Designing a nanobody against a Myxococcus N-acetyltransferase

The target is an N-acetyltransferase from Myxococcus: MMRPAEERDAPALARIYNQAMKPGIYAVPVNKPVTAEDRVAWLKRFQPPFGAWVYETPSGDVQGWCSLIPFAVRPSYPGIAEISAYVDETHRASGIGGLLLACLVSEARKRGLRSLVSLAFEKNVVSISGCLQAGFRPMALLPDVATFGDHFETVAWIQKDLLEEDPPALRHLLEKGSSSRGGAR

The starting nanobody, numbered sequentially rather than by an antibody scheme, is: QVQLQESGGGLVQAGGSLRLSCAASGRTNLVYVTGWFRQAPGKEREFVAAVLWGGSITYYADSVKGRFTISRDNAKNTVFLQMNSLKPEDTAVYYCAGGNNLDSVPRPEGYDYWGKGTQVTVSS

This is the structural model for those sequences.
Amino acid sequence: MMRPAEERDAPALARIYNQAMKPGIYAVPVNKPVTAEDRVAWLKRFQPPFGAWVYETPSGDVQGWCSLIPFAVRPSYPGIAEISAYVDETHRASGIGGLLLACLVSEARKRGLRSLVSLAFEKNVVSISGCLQAGFRPMALLPDVATFGDHFETVAWIQKDLLEEDPPALRHLLEKGSSSRGGAR
Amino acid sequence: QVQLQESGGGLVQAGGSLRLSCAASGRTNLVYVTGWFRQAPGKEREFVAAVLWGGSITYYADSVKGRFTISRDNAKNTVFLQMNSLKPEDTAVYYCAGGNNLDSVPRPEGYDYWGKGTQVTVSS
Repeated sequence: MMRPAEERDAPALARIYNQAMKPGIYAVPVNKPVTAEDRVAWLKRFQPPFGAWVYETPSGDVQGWCSLIPFAVRPSYPGIAEISAYVDETHRASGIGGLLLACLVSEARKRGLRSLVSLAFEKNVVSISGCLQAGFRPMALLPDVATFGDHFETVAWIQKDLLEEDPPALRHLLEKGSSSRGGAR
Repeated sequence: QVQLQESGGGLVQAGGSLRLSCAASGRTNLVYVTGWFRQAPGKEREFVAAVLWGGSITYYADSVKGRFTISRDNAKNTVFLQMNSLKPEDTAVYYCAGGNNLDSVPRPEGYDYWGKGTQVTVSS
């Protein structure tokens, strides 16, 4: 079940994000762990059309989350958002990733966005593969732009045109409705 | 859609080298991974090598590591397979394949577009 993220979710937001910092998975740079307090402050900064959502079980367990955030420094290009999506490590490869991406596409369309951008480590082939199946396509490689310990890594810029027809797999997830949303790893 | 065309096959003596090319045309941004597969008579199609869109991430079957090099020229939408130290067991029809399922790179099922194949024959 997908729902908007709330401040009470901050511990789960931090926990799941910190799981993605593990060096071998290339999801986020290895860095100081974020705290629940950091995530409360982060949630307070969202302004339309941006936002965050969680995947919650019937028992109230948050197993994944996703966000739409500003893409560029100029007055936030009004038609575009950057995506993020993270799944709890014990539930990866369970289909939650696809539900998070479907949620992002659905919410972005409701909010009048035209494009979504994922900036992923090139070596995060699992995340890139999920985005490609959702209709993202490669735009550029950004060599040596992301810190990773004491060296830099290449980032892939992949982008979805929200005005194009969706691939069958994503269309299927969107037709199942709002109760099922999945995402990245 | 995407069309893939192989070239560069032929007859070569053992120990020799050959370079295969796979030129892509059409809506080429539908292809993030380009792979080479090969099929000898009476055998199933087997994975040889693959390269991702950026050209720096590559995959090789164990049987060809150190002898074959896959590369990509994005300006030409062309993928190359440099085959060195060729052996008679490398004899096969070589197929270029393209897709965007990175979870299944060595598996033919992960590729949506296929070339018609080019024959490579390595004589003793």

All structures and changes in binding described here are computed predictions, and none has been checked by measurement.

Under the Gly54His variant, interaction with the target is predicted to be strongly disfavoured. Gly54, in the binder's CDR2 loop, only grazes target Glu122 and Leu141, and with histidine there the complex cannot be modelled reliably. There may be too little room for a side chain, or the loop may need glycine's flexibility. The starting design remains the baseline.

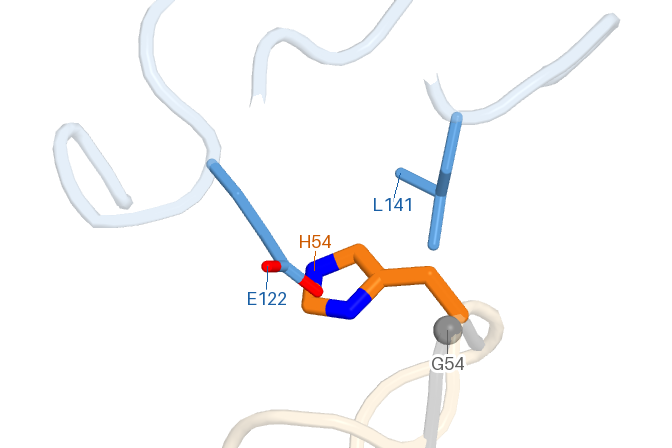
Gly54His laid onto the earlier pose beside target Glu122 and Leu141, with the old residue grey, the new one orange and target residues blue. These views use one predicted model apiece and draw its polar contacts as dashes; the description keeps to bonds found in a majority of the models.

Here is what Leu30Asp does to this binder: it raises predicted affinity. Leu30, in CDR1, rests against target Arg137, whereas aspartate forms a salt bridge with it, and binder Asn29 gains contact with target Pro138. A negative charge appears to suit this arginine better than a hydrocarbon does. The variant becomes the baseline.

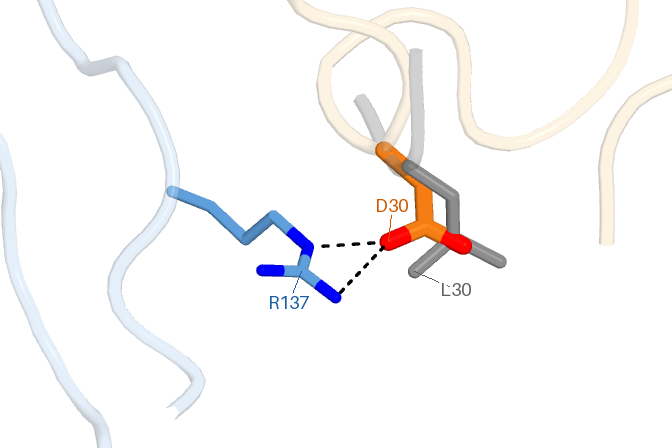
Leu30Asp beside target Arg137.

Should Ile57Val/Asn100Leu be made, recognition of the target is expected to improve. In CDR2, the shorter Val57 keeps target Lys123 and exchanges Glu122 for Val125, a better match for a nonpolar side chain. In CDR3, position 100 moves from target Leu132 to Arg137. Binder Leu52 and Trp53 also gain contacts with target Val125 and Met139 respectively, while target Ser129 now hydrogen bonds to binder Asp103 instead of the Leu102 backbone. Neither substitution can be credited alone, and both enter the baseline.

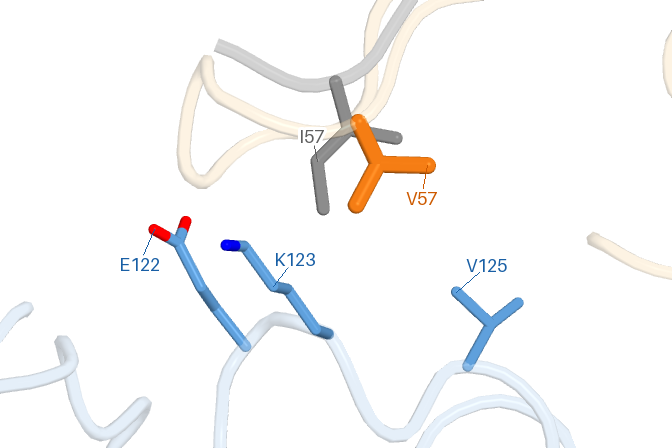
Ile57Val among target Glu122, Lys123 and Val125.

With Tyr32Ala/Leu100Gly, modelled interaction is strongly disfavoured. Tyr32 in CDR1 normally lies against target Ile128, Leu132 and Pro138, and binder Leu100 against target Arg137. Cutting back both side chains leaves no dependable binding arrangement, probably because too much packing surface is removed. The baseline is kept.

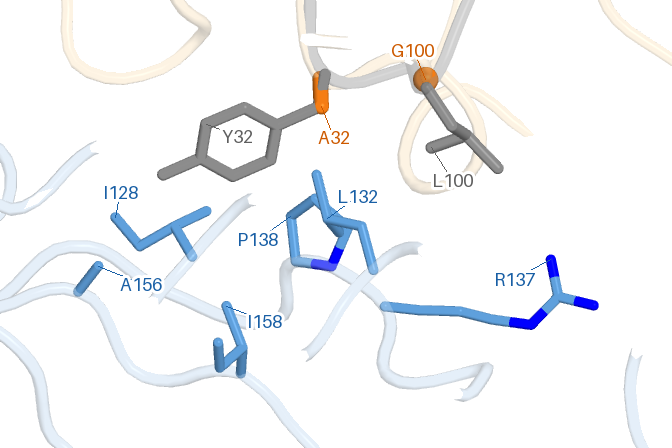
Tyr32Ala/Leu100Gly with target Ile128, Leu132, Arg137 and Pro138.

Asn29Phe/Tyr32Phe lowers predicted affinity sharply. In CDR1, Phe29 keeps the asparagine's contact with target Pro138 but loses Arg137, and the salt bridge from binder Arg27 to target Glu164 disappears. Phe32 meets the same three target residues as tyrosine. The cost could come from disturbing the charged contacts, from removing the tyrosine hydroxyl, or from both. Neither substitution is retained.

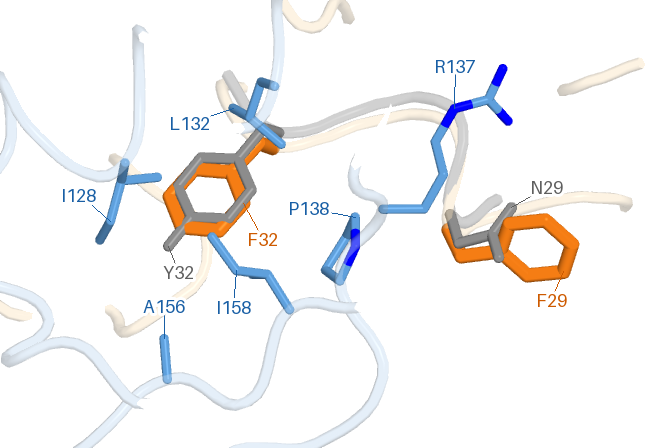
Asn29Phe/Tyr32Phe with target Ile128, Leu132, Arg137 and Pro138.

If Leu100Phe is made, recognition is predicted to deteriorate greatly. The ring keeps leucine's contact with target Arg137 and adds one with Leu132, so the contacts do not explain the loss. A rigid aromatic group may simply fit this space poorly. Leu100 stays in the baseline.

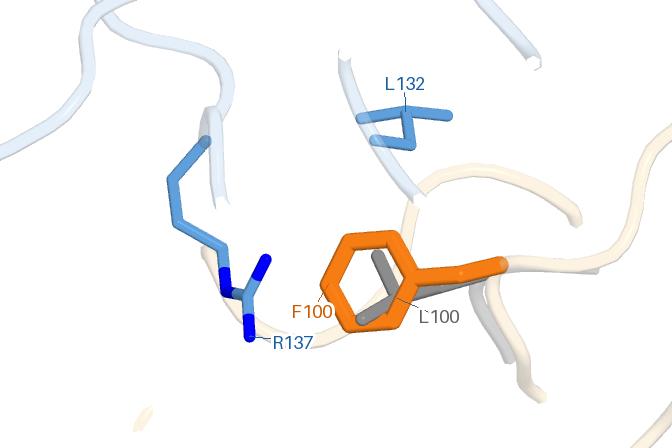
Leu100Phe beside target Leu132 and Arg137.

Under Asn29Lys/Asp103Gln, interaction is computed to be favoured. Lys29 still lies against target Arg137 and Pro138, and its long, positively charged side chain adds a salt bridge to target Glu164. In CDR3, Gln103 gives up the aspartate's hydrogen bonds to target Ser129 and Gln133 and only brushes them. The new charge pair is a plausible source of the gain, although the two substitutions are not tested separately. Both join the baseline.

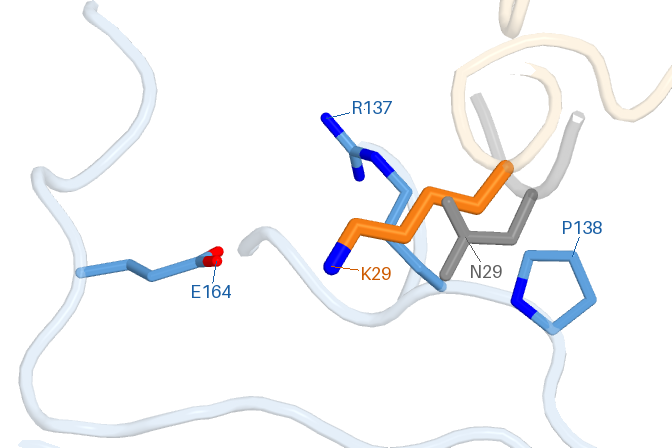
Asn29Lys with target Arg137, Pro138 and Glu164.

Lys29Asn/Asp30Leu, which restores two starting residues, lowers predicted affinity. Asn29 keeps its packing but has no salt bridge to target Glu164, and Leu30 scarcely reaches target Arg137, with which the aspartate paired. Binder Arg27 also loses its bridge to Glu164, and binder Leu102 its contact with target Ile128. The loss of three charge pairs probably accounts for the decline, and the baseline stands.

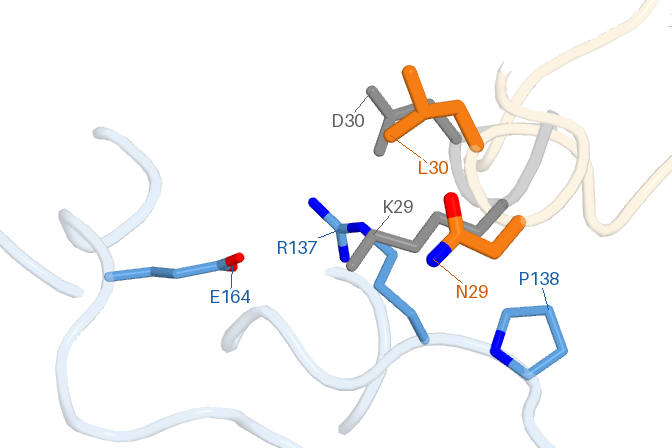
Lys29Asn/Asp30Leu with target Arg137, Pro138 and Glu164.

Should Asp30Leu be made alone, recognition is expected to deteriorate. Leucine touches target Arg137 but cannot pair with its charge. Binder Arg27 and Lys29, though unchanged, both lose their salt bridges to target Glu164. This suggests that Asp30 helps position CDR1 for its neighbours' contacts as well as making its own, and it stays in the baseline.

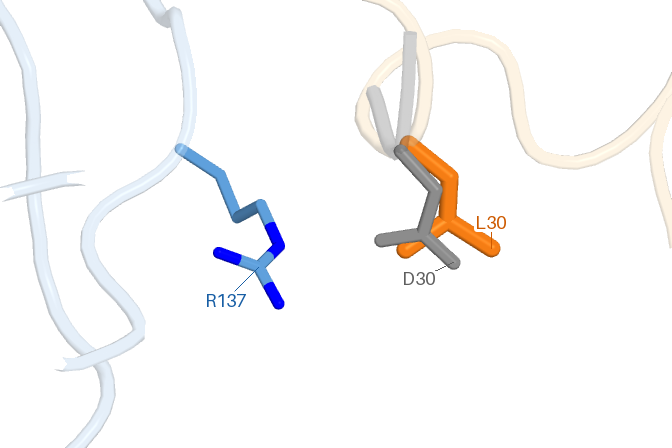
Asp30Leu beside target Arg137.

Under the Gly55Gln variant, predicted interaction is essentially unaffected. Gly55 in CDR2 makes only a glancing contact with target Glu122, while glutamine lies against target Leu141. The position appears to have room for this side chain, but the added contact brings no clear benefit, so the baseline keeps glycine.

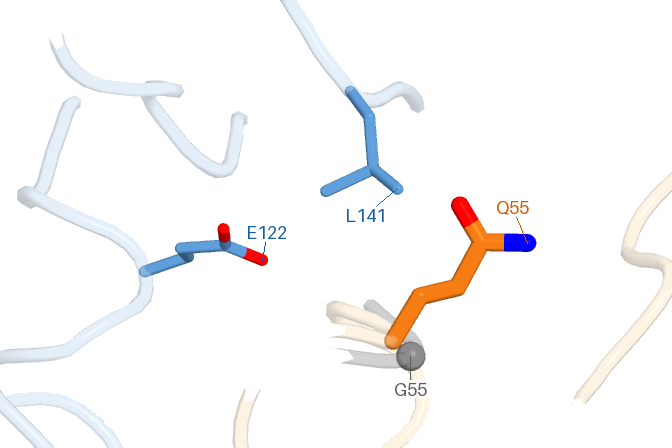
Gly55Gln beside target Glu122 and Leu141.

The effect of Tyr32Thr/Leu100Tyr is a large fall in predicted affinity. No reliable complex emerges, so the new contacts cannot be described. Threonine is probably too short to cover target Ile128, Leu132 and Pro138 as Tyr32 does. At position 100, where leucine meets target Arg137, tyrosine may share the difficulty seen with phenylalanine. The baseline is unchanged.

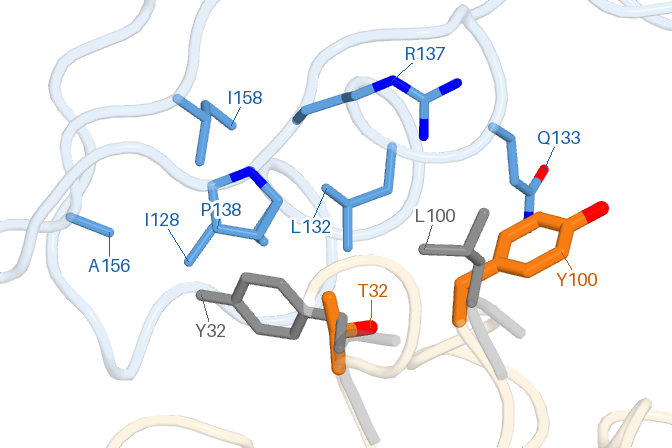
Tyr32Thr/Leu100Tyr with target Ile128, Leu132, Gln133, Arg137 and Pro138.

If Leu52Phe/Gly55Leu is made, modelled recognition deteriorates severely. In CDR2, Leu52 sits against target Val125, whereas Phe52 finds no consistent partner. Leu55 puts a nonpolar side chain against the charged target Glu122, which glycine hardly reached, and binder Lys29 loses its salt bridge to target Glu164. Since position 55 tolerates glutamine, suspicion falls on Phe52, but Leu55 may contribute too. Neither is carried forward.

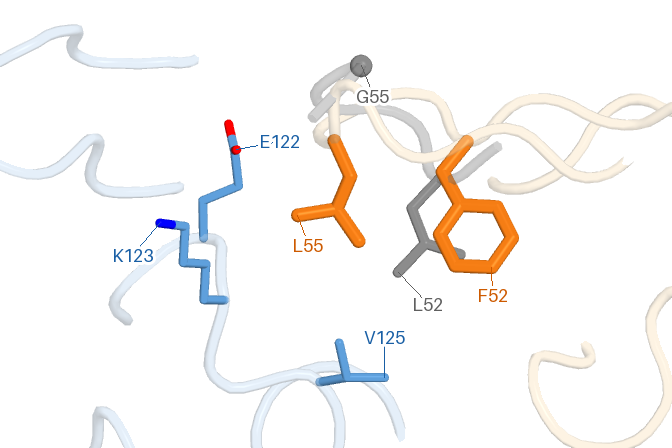
Leu52Phe/Gly55Leu with target Glu122, Lys123 and Val125.

With Tyr32Phe/Val57Leu, interaction is predicted to be heavily disfavoured. Phe32 again preserves the ring's three contacts. Leu57 keeps target Lys123 but loses Val125, which also parts from binder Leu52, and binder Arg27 comes close to the like charge of target Arg137. Poorer packing and repulsion could explain the result, although the missing hydroxyl is common to both Phe32 variants. The baseline holds.

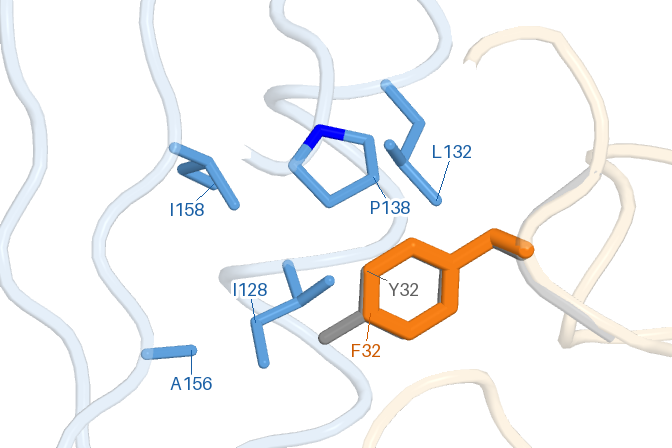
Tyr32Phe with target Ile128, Leu132, Pro138, Ala156 and Ile158.

Leu102Phe greatly lowers computed affinity. Leu102 in CDR3 nestles against Val125, Ile128, Ser129 and Leu132 on a target helix, and phenylalanine retains only Val125. Binder Tyr32 also loses target Pro138, although binder Trp53 gains target Ala156. The flat ring seems unable to follow the helix surface as the branched leucine does, so leucine is retained.

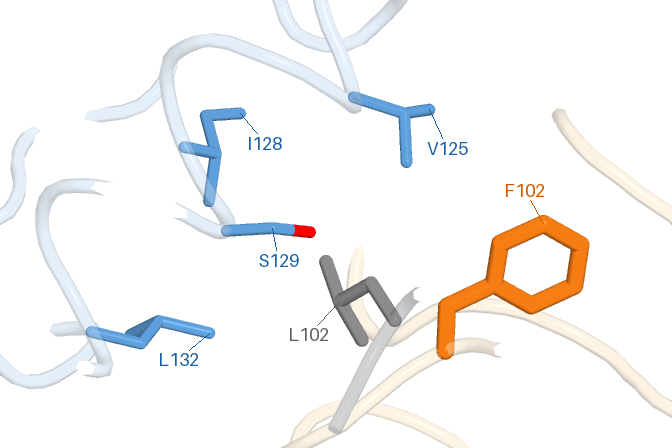
Leu102Phe with target Val125, Ile128, Ser129 and Leu132.

Should Leu52Ile be made, recognition is predicted to deteriorate. Isoleucine leaves the nonpolar target Val125 for the charged Glu122. The backbone of binder Gly54 gains a hydrogen bond to that glutamate, but binder Lys29 loses its bridge to target Glu164. Leucine and isoleucine are the same size, so the position of the branch probably matters here. The baseline keeps Leu52.

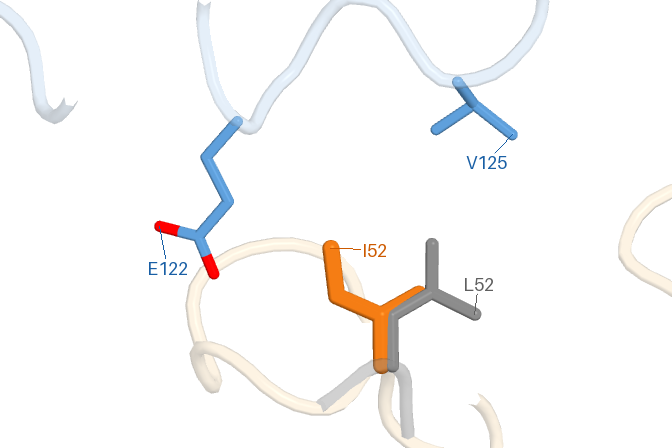
Leu52Ile beside target Glu122 and Val125.

Under Gly54Val/Tyr59Trp, interaction is expected to be strongly disfavoured. Val54 presses against target Glu122 and Leu141, which glycine only skims. Further along CDR2, Tyr59 lightly touches target Val125, and tryptophan makes no lasting contact. Binder Val57 loses target Lys123, and binder Leu102 loses target Ile128. Together with Gly54His, this suggests that bulk at position 54 unsettles the interface, though Trp59 may share the responsibility. The variant is set aside.

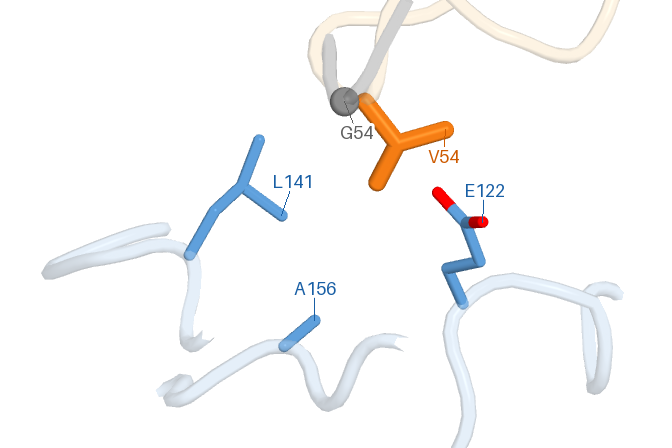
Gly54Val with target Glu122, Leu141 and Ala156.

The best design carries Asn29Lys/Leu30Asp/Ile57Val/Asn100Leu/Asp103Gln. It is predicted to bind far better than the starting nanobody, and its interface is modelled with confidence. Its sequence is: QVQLQESGGGLVQAGGSLRLSCAASGRTKDVYVTGWFRQAPGKEREFVAAVLWGGSVTYYADSVKGRFTISRDNAKNTVFLQMNSLKPEDTAVYYCAGGLNLQSVPRPEGYDYWGKGTQVTVSS

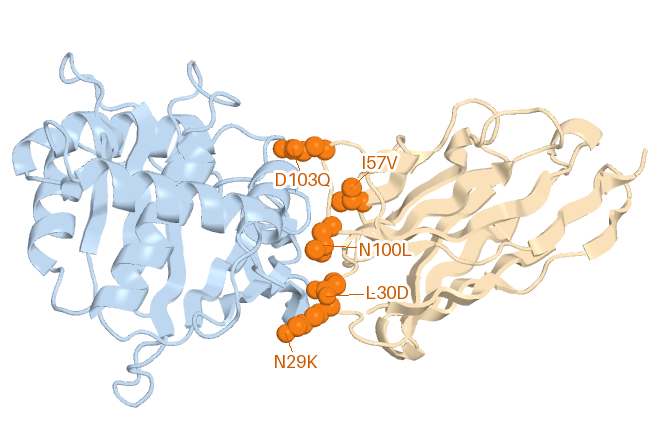
The final complex, with the target pale blue, the binder pale orange and side chains that differ from the start shown as orange spheres.

Against this target, the predictions favour a binder that combines complementary charges with closely fitted nonpolar side chains. In CDR1, they favour an acidic residue at position 30 for target Arg137 and basic residues at 27 and 29 for target Glu164. Asp30 has the clearest support, because it is tested alone in both directions.

For packing, the favoured design places Tyr32 on target Ile128, Leu132 and Pro138, Leu102 along the helix from Val125 to Leu132, Leu52 and Val57 on target Val125, and Leu100 on target Arg137. Binder Trp53 covers target Pro138 to Leu141 and binder Ser56 hydrogen bonds to target Glu122, although neither position is varied.

The predictions argue against phenylalanine at binder positions 100 and 102, isoleucine at 52 and added bulk at Gly54. They also favour keeping Tyr32, with the caution that it is only ever replaced alongside another residue. Enlarging a nonpolar side chain never improves predicted binding in these variants, even when it adds a contact, so shape appears to matter more than size.